# A Four-Helix Minibinder on a MoaD/ThiS Family Protein: A Case Study in Side-Chain Replacement

The target was a MoaD/ThiS family protein from Actinomycetes; the sequence used may be one domain of it. Members of this family are small sulfur carriers with a ubiquitin-like fold. Structures and outcomes alike were computed, not measured: each effect comes from comparing how a structure prediction model scored the interfaces.

Target sequence: MKVRIPATLSQDGRPGLIDVQVPAAGTVGAVLAGLETVVPGATRKIVDEGGRPFRYVNLYVNGDDVRERSGLDTPVREGDELLILPAISGG

Starting binder sequence: SEELEKELNKLLSEDLPAEEYERKAEELAKKAEASKSPSLRRMARETKEALERQYPDPAERAFLFLALMLVYLKRERRKKEEEEEEEQ

The two are predicted to dock like this:
Amino acid sequence: MKVRIPATLSQDGRPGLIDVQVPAAGTVGAVLAGLETVVPGATRKIVDEGGRPFRYVNLYVNGDDVRERSGLDTPVREGDELLILPAISGG
Amino acid sequence: SEELEKELNKLLSEDLPAEEYERKAEELAKKAEASKSPSLRRMARETKEALERQYPDPAERAFLFLALMLVYLKRERRKKEEEEEEEQ
Repeated sequence: MKVRIPATLSQDGRPGLIDVQVPAAGTVGAVLAGLETVVPGATRKIVDEGGRPFRYVNLYVNGDDVRERSGLDTPVREGDELLILPAISGG
Repeated sequence: SEELEKELNKLLSEDLPAEEYERKAEELAKKAEASKSPSLRRMARETKEALERQYPDPAERAFLFLALMLVYLKRERRKKEEEEEEEQ
């Protein structure tokens, strides 16, 4: 599945998204762990040492905020897209 | 619209200069504010205002506006698909 990350969250860079292919591994949490395995250091500004997303980071599966579903336990399948964005107004 | 969603998907994966993101975001904001959809007009205005409060860099604001608009469009398409399934 595709994981889309702002360049500014994964590395110092210009505006834009970086697209990374990660195996669909059942849940959002597993996909984030897979992202770190595929690209070491990719989750540095996305999740803390315990694997929890920082409060200033929002996660969307096909446009749905995972906080409105099961959080990191939200199921995913092949063909889904995980988009990672900084939070606004709520931060 | 599905056409706009496809355009944004492609645009946001491209390695564009900051000025191009700014130009595209301004164009999209004008289209959204002229839309017949009250929810799209409101979302665009509120998103723009929130970004102006939180992000001083105009290029970053433009990128985030485009990305958040894409999120909105994907969510709206999913809602329509769910409504159609329920009507069957």

The starting design was an 88-residue minibinder that set four helices against the target's strands and neighboring loops. On helix 1, Asn9 and Ser13 hydrogen-bonded to the target's Arg4, Ser13 also reached the target's Asp19, and Leu12 paired backbone to backbone with the target's Leu17 while its side chain rested on that same leucine. Just beyond, Asp15 formed a salt bridge with the target's Arg14. Helix 2 contributed Tyr21, against the target's Pro15. Helix 3 met the target's C-terminal tail at Ile88 and Ser89. Helix 4 supplied the longest stretch, from Phe63 beside the target's Pro15 to Arg78, which was paired with the target's Asp64.

In each round, one or more replacements were made in the incumbent, the best design so far.

Round 1. Leu70Tyr, on helix 4, outperformed the starting design in silico and became the incumbent. Leu70 had only grazed the target's Arg4. Tyr70 hydrogen-bonded to the target's Arg4 and Glu81 and lay against Glu81 and Leu83, while the binder's Lys74 lost its salt bridge with Glu81. A likely reason is that tyrosine offers both a ring and a hydroxyl to a patch that mixes charged and greasy residues.

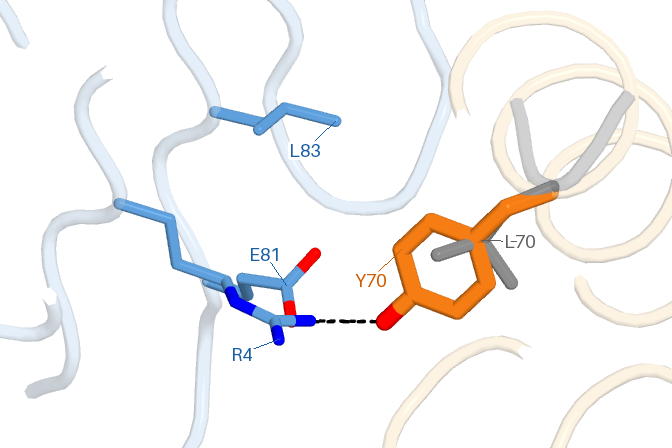
Close-up of Leu70Tyr, with the old side chain in gray, the new one in orange and the target's Arg4, Glu81 and Leu83 in blue. The close-ups each come from a single predicted structure, whose polar contacts are dashed; the text follows the consensus of the predictions, so the two can differ.

Round 2. Glu14Ala, in the loop after helix 1, ranked about level with the incumbent, which was kept. Glu14 had made only slight contact with the target's Arg14, and Ala14 made no lasting contact at all. The glutamate's charge was probably too loosely engaged for its removal to matter.

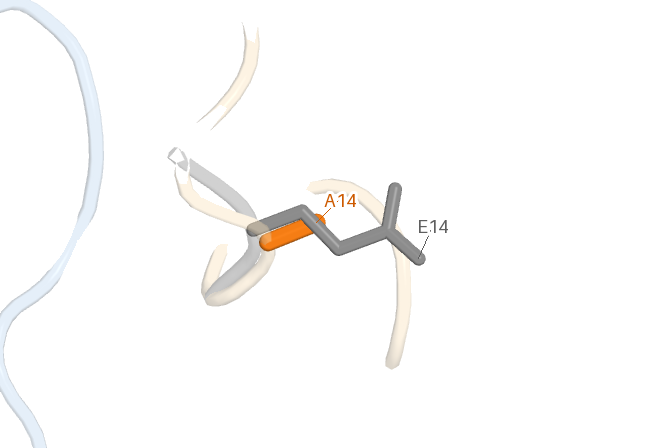
Close-up of Glu14Ala; no target residue is close enough to be drawn.

Round 3. Ala50Lys, on helix 3, neither outperformed nor underperformed the incumbent in silico, so the incumbent stood. Ala50 had brushed the target's Ile88 and Ser89; the longer Lys50 lay more fully against Ile88 and Gly90. The contacts do not explain why this wider reach brought no predicted gain.

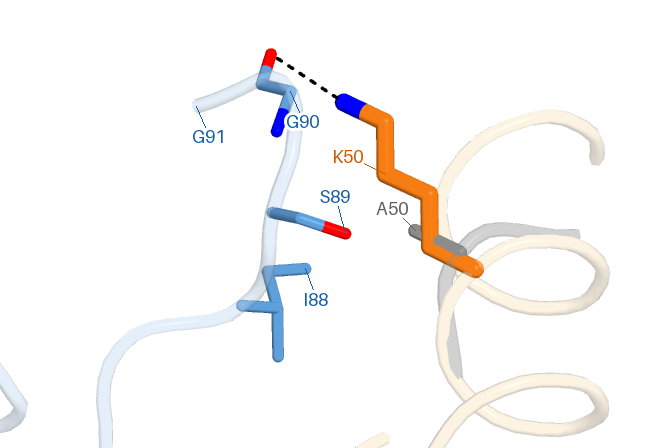
Close-up of Ala50Lys, with the target's Ile88, Ser89, Gly90 and Gly91.

Round 4. Ala50Lys, Tyr55Phe and Lys74Met, made together, ranked better than the incumbent and were all carried forward. Lys50 now rested on the target's Ile88 and Ser89. In the loop before helix 4, Phe55 touched the target's Pro86 and Ile88 as lightly as Tyr55 had. On helix 4, Met74 kept the old contact with the target's Asn62 and added Gly63. Ala50Lys alone had changed nothing in round 3, so the gain arose from the other two replacements or from the combination. One plausible factor is that Lys74, having lost its salt bridge in round 1, gave up little when its charge was removed.

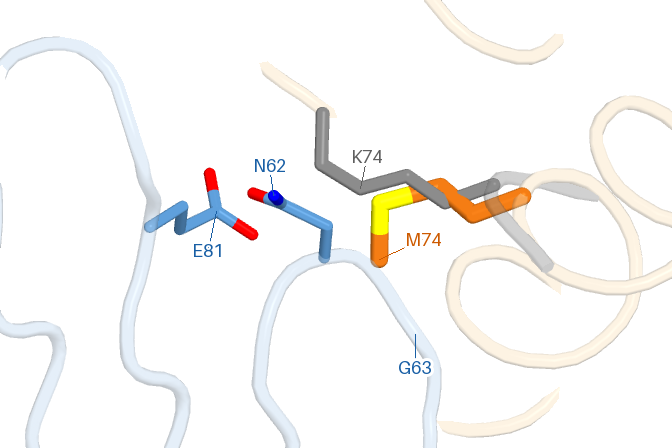
Close-up of Lys74Met, with the target's Asn62, Gly63 and Glu81.

Round 5. Phe63Asn, on helix 4, ranked about the same as the incumbent and was not adopted. Phe63 had covered the target's Pro6, Pro15, Gly16 and Leu17. Asn63 touched only Gly16, but its side chain hydrogen-bonded to that residue's backbone. Nearby, the binder's Tyr21 gained contact with Gly16 and its Glu60 with the target's Thr8, while Tyr70 lost contact with Leu83. The new polar contact may have offset the lost hydrophobic cover.

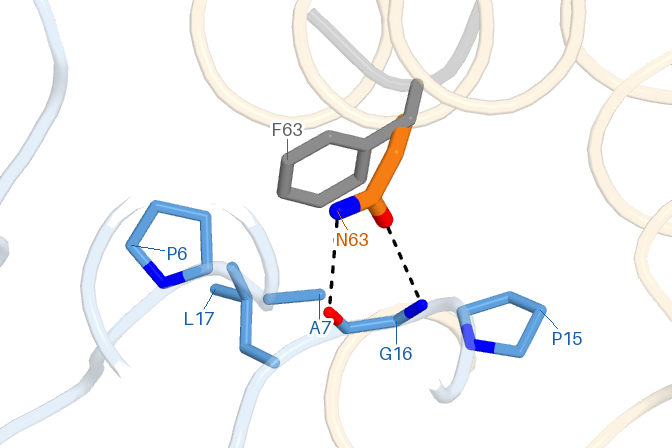
Close-up of Phe63Asn, with the target's Pro6, Ala7, Pro15, Gly16 and Leu17.

Round 6. Ser13Lys, on helix 1, and Arg75Asn, on helix 4, together ranked far worse than the incumbent, which remained in place. Ser13 had hydrogen-bonded to the target's Arg4 and Asp19; Lys13 lost both bonds and sat close to the target's Lys2. Arg75 had held a salt bridge with the target's Glu68, whereas Asn75 only skimmed Gly63 and Asp64. Repulsion between the two lysines probably contributed, but the pair was not separated.

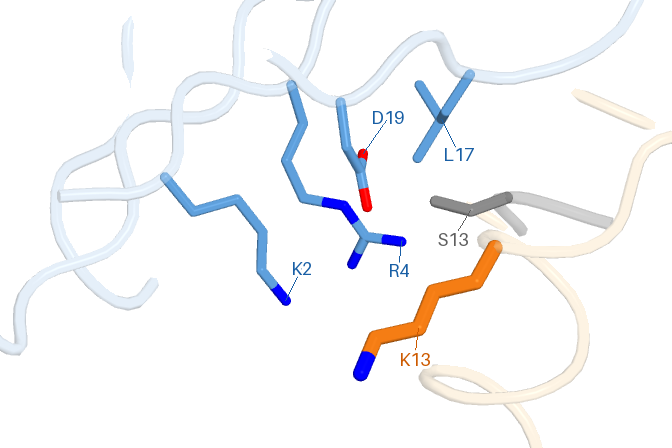
Close-up of Ser13Lys, with the target's Lys2, Arg4, Leu17 and Asp19.

Round 7. Lys10Arg and Ser13Asn, on helix 1, with Leu68Tyr, on helix 4, left the ranking about where it was, and the incumbent stayed. Residue 10 had no lasting target contact in either form. Asn13 preserved the hydrogen bonds to the target's Arg4 and Asp19, as another small polar side chain could. Tyr68 kept Leu68's contacts with the target's Leu85 and Ile88, added Tyr60, and hydrogen-bonded to Asn58 and to the backbone of Pro86. Why these additions brought no predicted gain is not evident from the contacts.

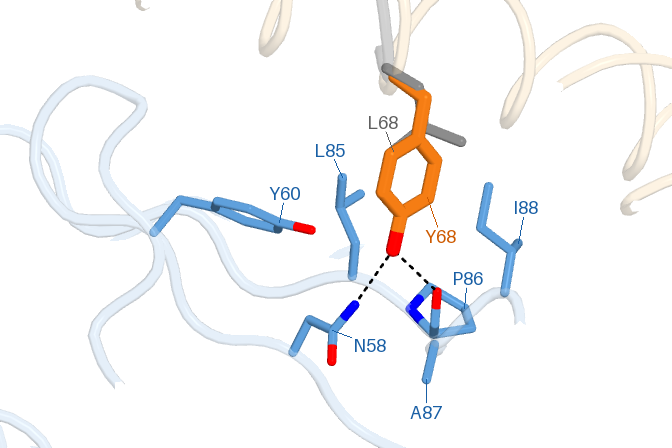
Close-up of Leu68Tyr, with the target's Asn58, Tyr60, Leu85, Pro86, Ala87 and Ile88.

Round 8. Ala67Leu and Tyr70Ile, both on helix 4, heavily underperformed the incumbent in silico and were dropped. Leu67 reached the target's Leu17 as well as Leu85, but Ile70 had none of Tyr70's contacts with Glu81 and Leu83. Helix 1 also suffered: the backbone bonds of Asn9 to the target's Arg4 and of Leu12 to Leu17 disappeared, as did Ser13's bond to Asp19. Glu60's new hydrogen bonds to the target's Thr8 did not compensate. The bulkier Leu67 may have crowded the interface, though the loss of Tyr70 is an equally open explanation.

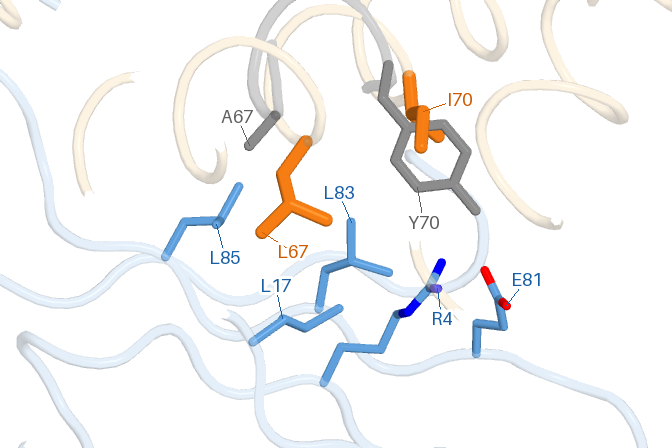
Close-up of Ala67Leu and Tyr70Ile, with the target's Arg4, Leu17, Glu81, Leu83 and Leu85.

Round 9. Met74Val, on helix 4, ranked on a par with the incumbent, which was retained. Both side chains rested on the target's Asn62 and Gly63. Elsewhere, Phe55 gained contact with the target's Ile88 and Lys50 lost Ser89. One nonpolar side chain seems to have served here about as well as the other.

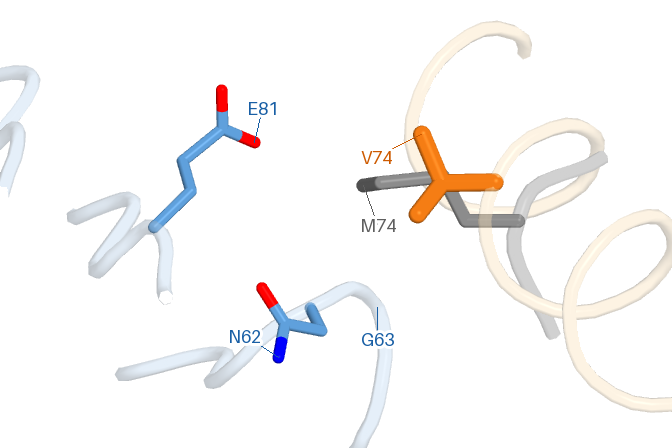
Close-up of Met74Val, with the target's Asn62, Gly63 and Glu81.

Round 10. Leu51Phe and Gln54Asp, both on helix 3, ranked far worse than the incumbent, so neither was kept. Phe51 pressed more firmly on the target's Ile88 than Leu51 had. Asp54 still hydrogen-bonded to Ser89 but lost Gln54's contact with Ile88. Three other binder contacts also vanished: Lys50 with Ser89, Phe63 with Pro15 and Leu68 with Leu85. The shorter, charged aspartate may suit Ile88 poorly, but the effect of Phe51 was not isolated.

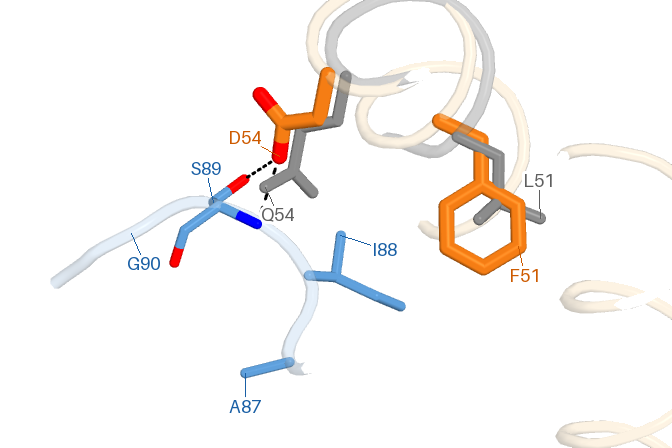
Close-up of Gln54Asp and Leu51Phe, with the target's Ala87, Ile88, Ser89 and Gly90.

Round 11. Phe63Trp and Tyr70Met, on helix 4, ranked worse than the incumbent, and it stood unchanged. Trp63 touched the same target residues as Phe63: Pro6, Pro15, Gly16 and Leu17. Met70 kept only slight contact with the target's Arg4 and Leu83, and the hydrogen bond to Glu81 was gone. Methionine's inability to replace that bond is the likelier cause, although the two replacements were never tested apart.

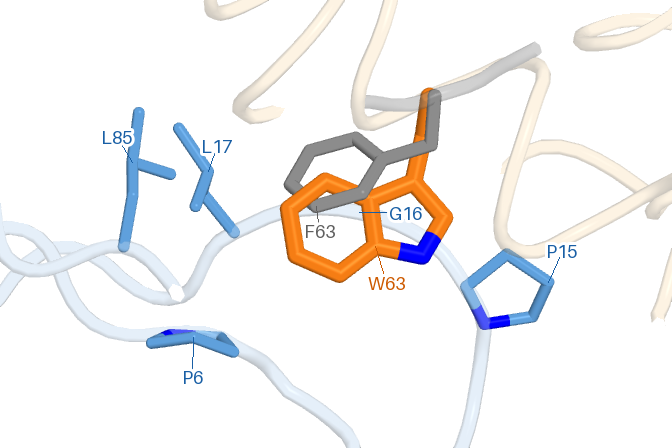
Close-up of Phe63Trp, with the target's Pro6, Pro15, Gly16, Leu17 and Leu85.

Round 12. Leu12Arg, on helix 1, underperformed the incumbent by a wide margin in silico and was rejected. Leu12 had joined the target's Leu17 through both backbone and side chain. Arg12 only skirted Arg4, Gly16, Leu17 and Asp19, and the backbone pairing was lost. Ser13's hydrogen bonds and Asp15's salt bridge went with it. A charged side chain is probably a poor partner for Leu17, especially with the target's Arg4 nearby.

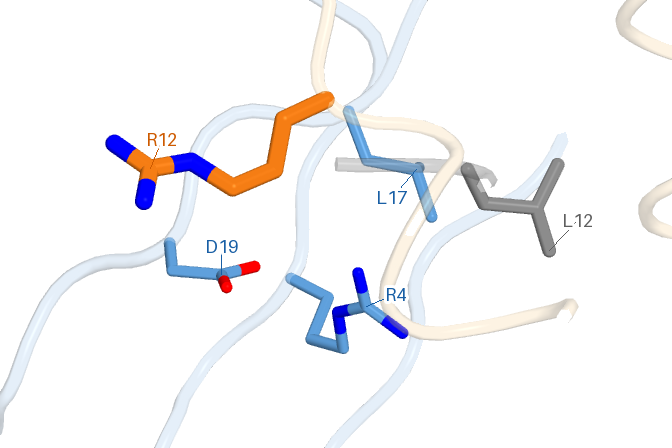
Close-up of Leu12Arg, the old binder laid onto the new pose, with the target's Arg4, Leu17 and Asp19.

Round 13. Leu12Asn, at the same position, also ranked far worse, leaving the incumbent as it was. Asn12 again lost the backbone pairing and the firm contact with the target's Leu17. Ser13's bonds to Arg4 and Asp19 disappeared, and Tyr70 lost its contact with Glu81. Because asparagine carries no charge, polarity alone appears enough to spoil this spot.

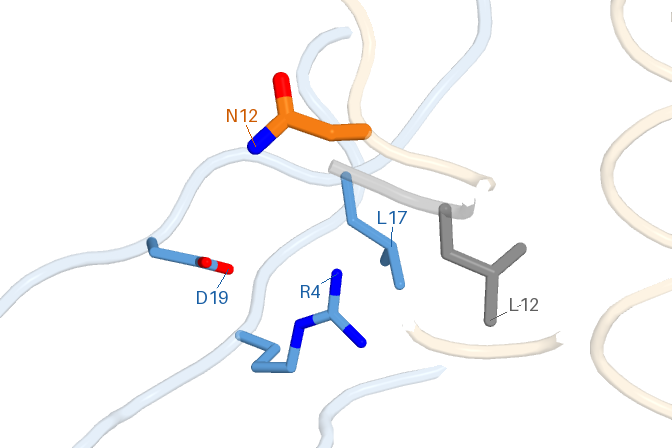
Close-up of Leu12Asn, with the target's Arg4, Leu17 and Asp19.

Round 14. Leu64Thr, on helix 4, ranked worse than the incumbent and was set aside. Leu64 had rested on the target's Pro86; Thr64 made no lasting contact, and Lys50 lost its hold on Ser89. Threonine is smaller and more polar, which probably left the proline less well covered.

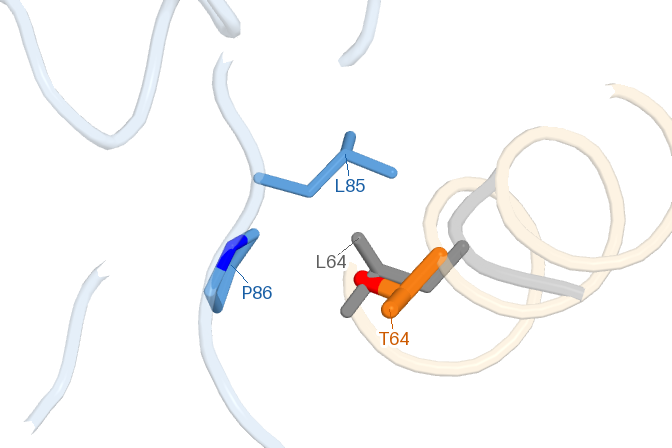
Close-up of Leu64Thr, with the target's Leu85 and Pro86.

Round 15. Ser13Met, Leu51Met and Met74Asn, on helices 1, 3 and 4, ranked far worse as a set, and the incumbent was kept. Met13 lay against the target's Leu17 and Asp19 but lost the hydrogen bonds to Arg4 and Asp19. Met51 gained firmer contact with Ile88, and Asn74 gained a hydrogen bond to Glu81. Asn9's backbone bond to Arg4 and Asp15's salt bridge with Arg14 were lost. Methionine is a poor stand-in for serine's hydrogen bonding, a likely contributor, though the three were not separated.

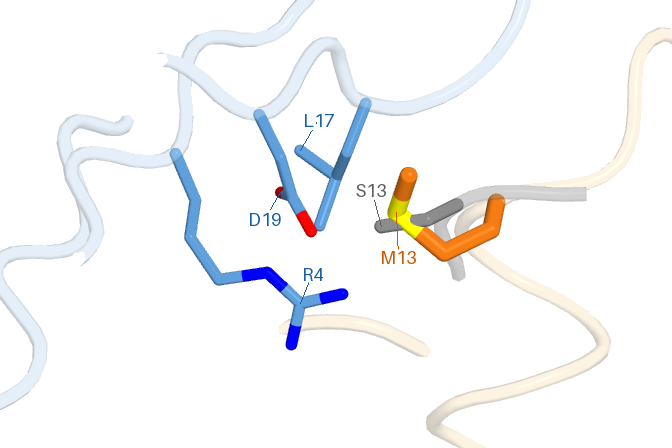
Close-up of Ser13Met, with the target's Arg4, Leu17 and Asp19.

Round 16. Asn9Asp, on helix 1, and Tyr21Phe, on helix 2, came out about even with the incumbent, which was not replaced. Asp9 exchanged Asn9's hydrogen bonds to the target's Arg4 for a salt bridge, a natural match of opposite charges. Phe21 kept contact with Pro15 and added Gly16. Against this, Ser13 lost its bond to Asp19, and Phe63 traded Pro15 for Leu85. Gains and losses may simply have balanced.

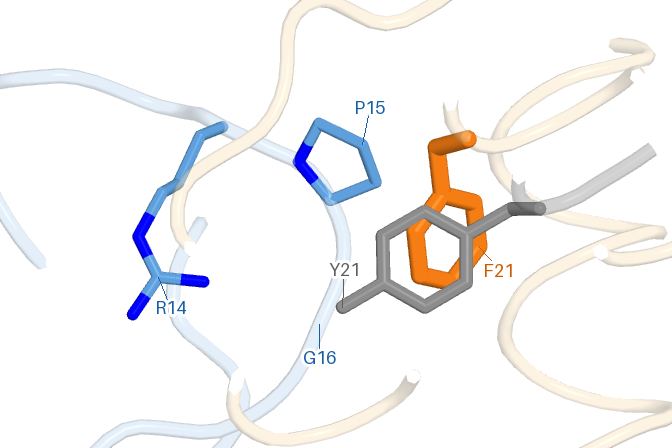
Close-up of Tyr21Phe, with the target's Arg14, Pro15 and Gly16.

Round 17. Glu60Phe and Leu68Tyr, both on helix 4, outperformed the incumbent in silico and were both carried forward. Glu60 had only grazed the target's Thr8, whereas Phe60 lay on Pro86. Tyr68 made the same contacts as in round 7, including the hydrogen bonds to Asn58 and to the backbone of Pro86. An aromatic ring against a proline is a favorable match and may have helped, but Glu60Phe was never tried alone, so the credit cannot be divided.

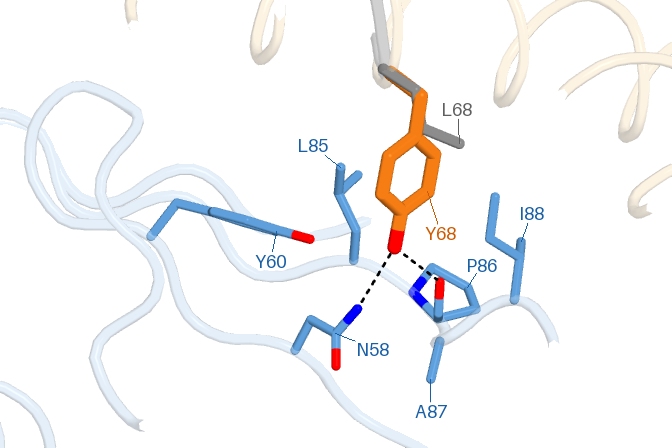
Close-up of Leu68Tyr, with the target's Asn58, Tyr60, Leu85, Pro86, Ala87 and Ile88.

Round 18. Leu12Ile, Asp15Ala and Tyr70Ile, spread over helix 1, the following loop and helix 4, ranked worse than the incumbent and were not adopted. Ile12 retained both the backbone pairing and the side-chain contact with the target's Leu17. Ala15 still touched Arg14 but could not form the salt bridge, and Ile70 lost Tyr70's contacts with Glu81 and Leu83. The loss of these polar partners probably mattered, in proportions that remain unknown.

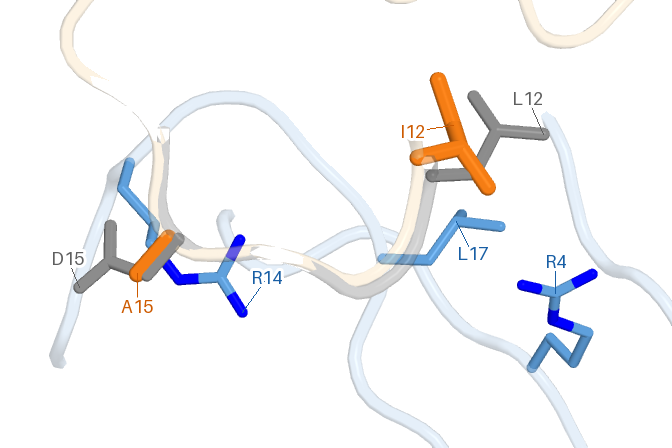
Close-up of Leu12Ile and Asp15Ala, with the target's Arg4, Arg14 and Leu17.

Round 19. Arg75Tyr, on helix 4, ranked about the same as the incumbent, which therefore stood. Arg75's salt bridge with the target's Glu68 gave way to light contact with Asn62, Gly63 and Asp64. The bridge therefore seems dispensable in the predictions, perhaps because tyrosine's slight contacts made up for it.

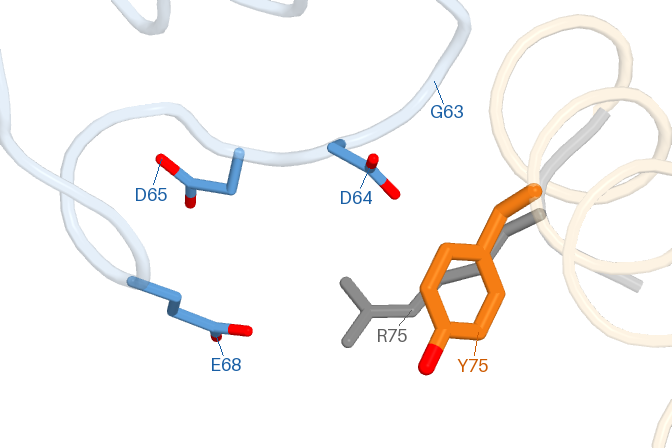
Close-up of Arg75Tyr, with the target's Gly63, Asp64, Asp65 and Glu68.

The best design overall was thus the incumbent from round 17. It carried six replacements, Ala50Lys, Tyr55Phe, Glu60Phe, Leu68Tyr, Leu70Tyr and Lys74Met, and ranked far better in silico than the starting design.

Final binder sequence: SEELEKELNKLLSEDLPAEEYERKAEELAKKAEASKSPSLRRMARETKEKLERQFPDPAFRAFLFLAYMYVYLMRERRKKEEEEEEEQ

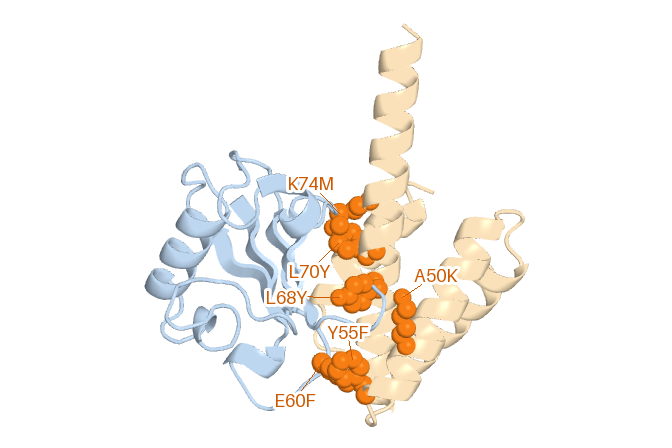
The whole final complex, with the target in pale blue, the binder in pale orange and the side chains that differ from the start as orange spheres.

What this target wants from a binder, as far as the predictions show, is a greasy core with well-placed polar contacts around it. The clearest requirement is at binder position 12, facing the target's Leu17. Leucine was favored there, and arginine and asparagine each did great predicted harm alone; isoleucine kept the contacts, but its own effect is unresolved. Position 64, against the target's Pro86, likewise favored leucine over threonine.

Position 70 favored tyrosine, which meets the target's Glu81 and Leu83. It beat leucine directly, and every set that replaced it with isoleucine or methionine ranked worse, though never in isolation. Position 68 accepted tyrosine beside the target's Asn58, Tyr60 and Leu85, and phenylalanine at 60 joined it in a better-ranked pair. At position 13, next to the target's Arg4 and Asp19, a small hydrogen-bonding residue looks safest: serine and asparagine kept the contacts, while lysine and methionine appeared only in sets that ranked far worse.

Other positions were more forgiving. Methionine and valine were equivalent at 74, as were phenylalanine and asparagine at 63, alanine and lysine at 50, and arginine and tyrosine at 75. Asparagine or aspartate at 9 can both engage the target's Arg4.

The predictions favor avoiding polar or charged side chains over the target's Leu17, and they advise caution with added positive charge near its Lys2 and Arg4. Caution also applies to extra bulk at position 67 and to aspartate in place of glutamine at 54, although those warnings rest on paired replacements that were never separated.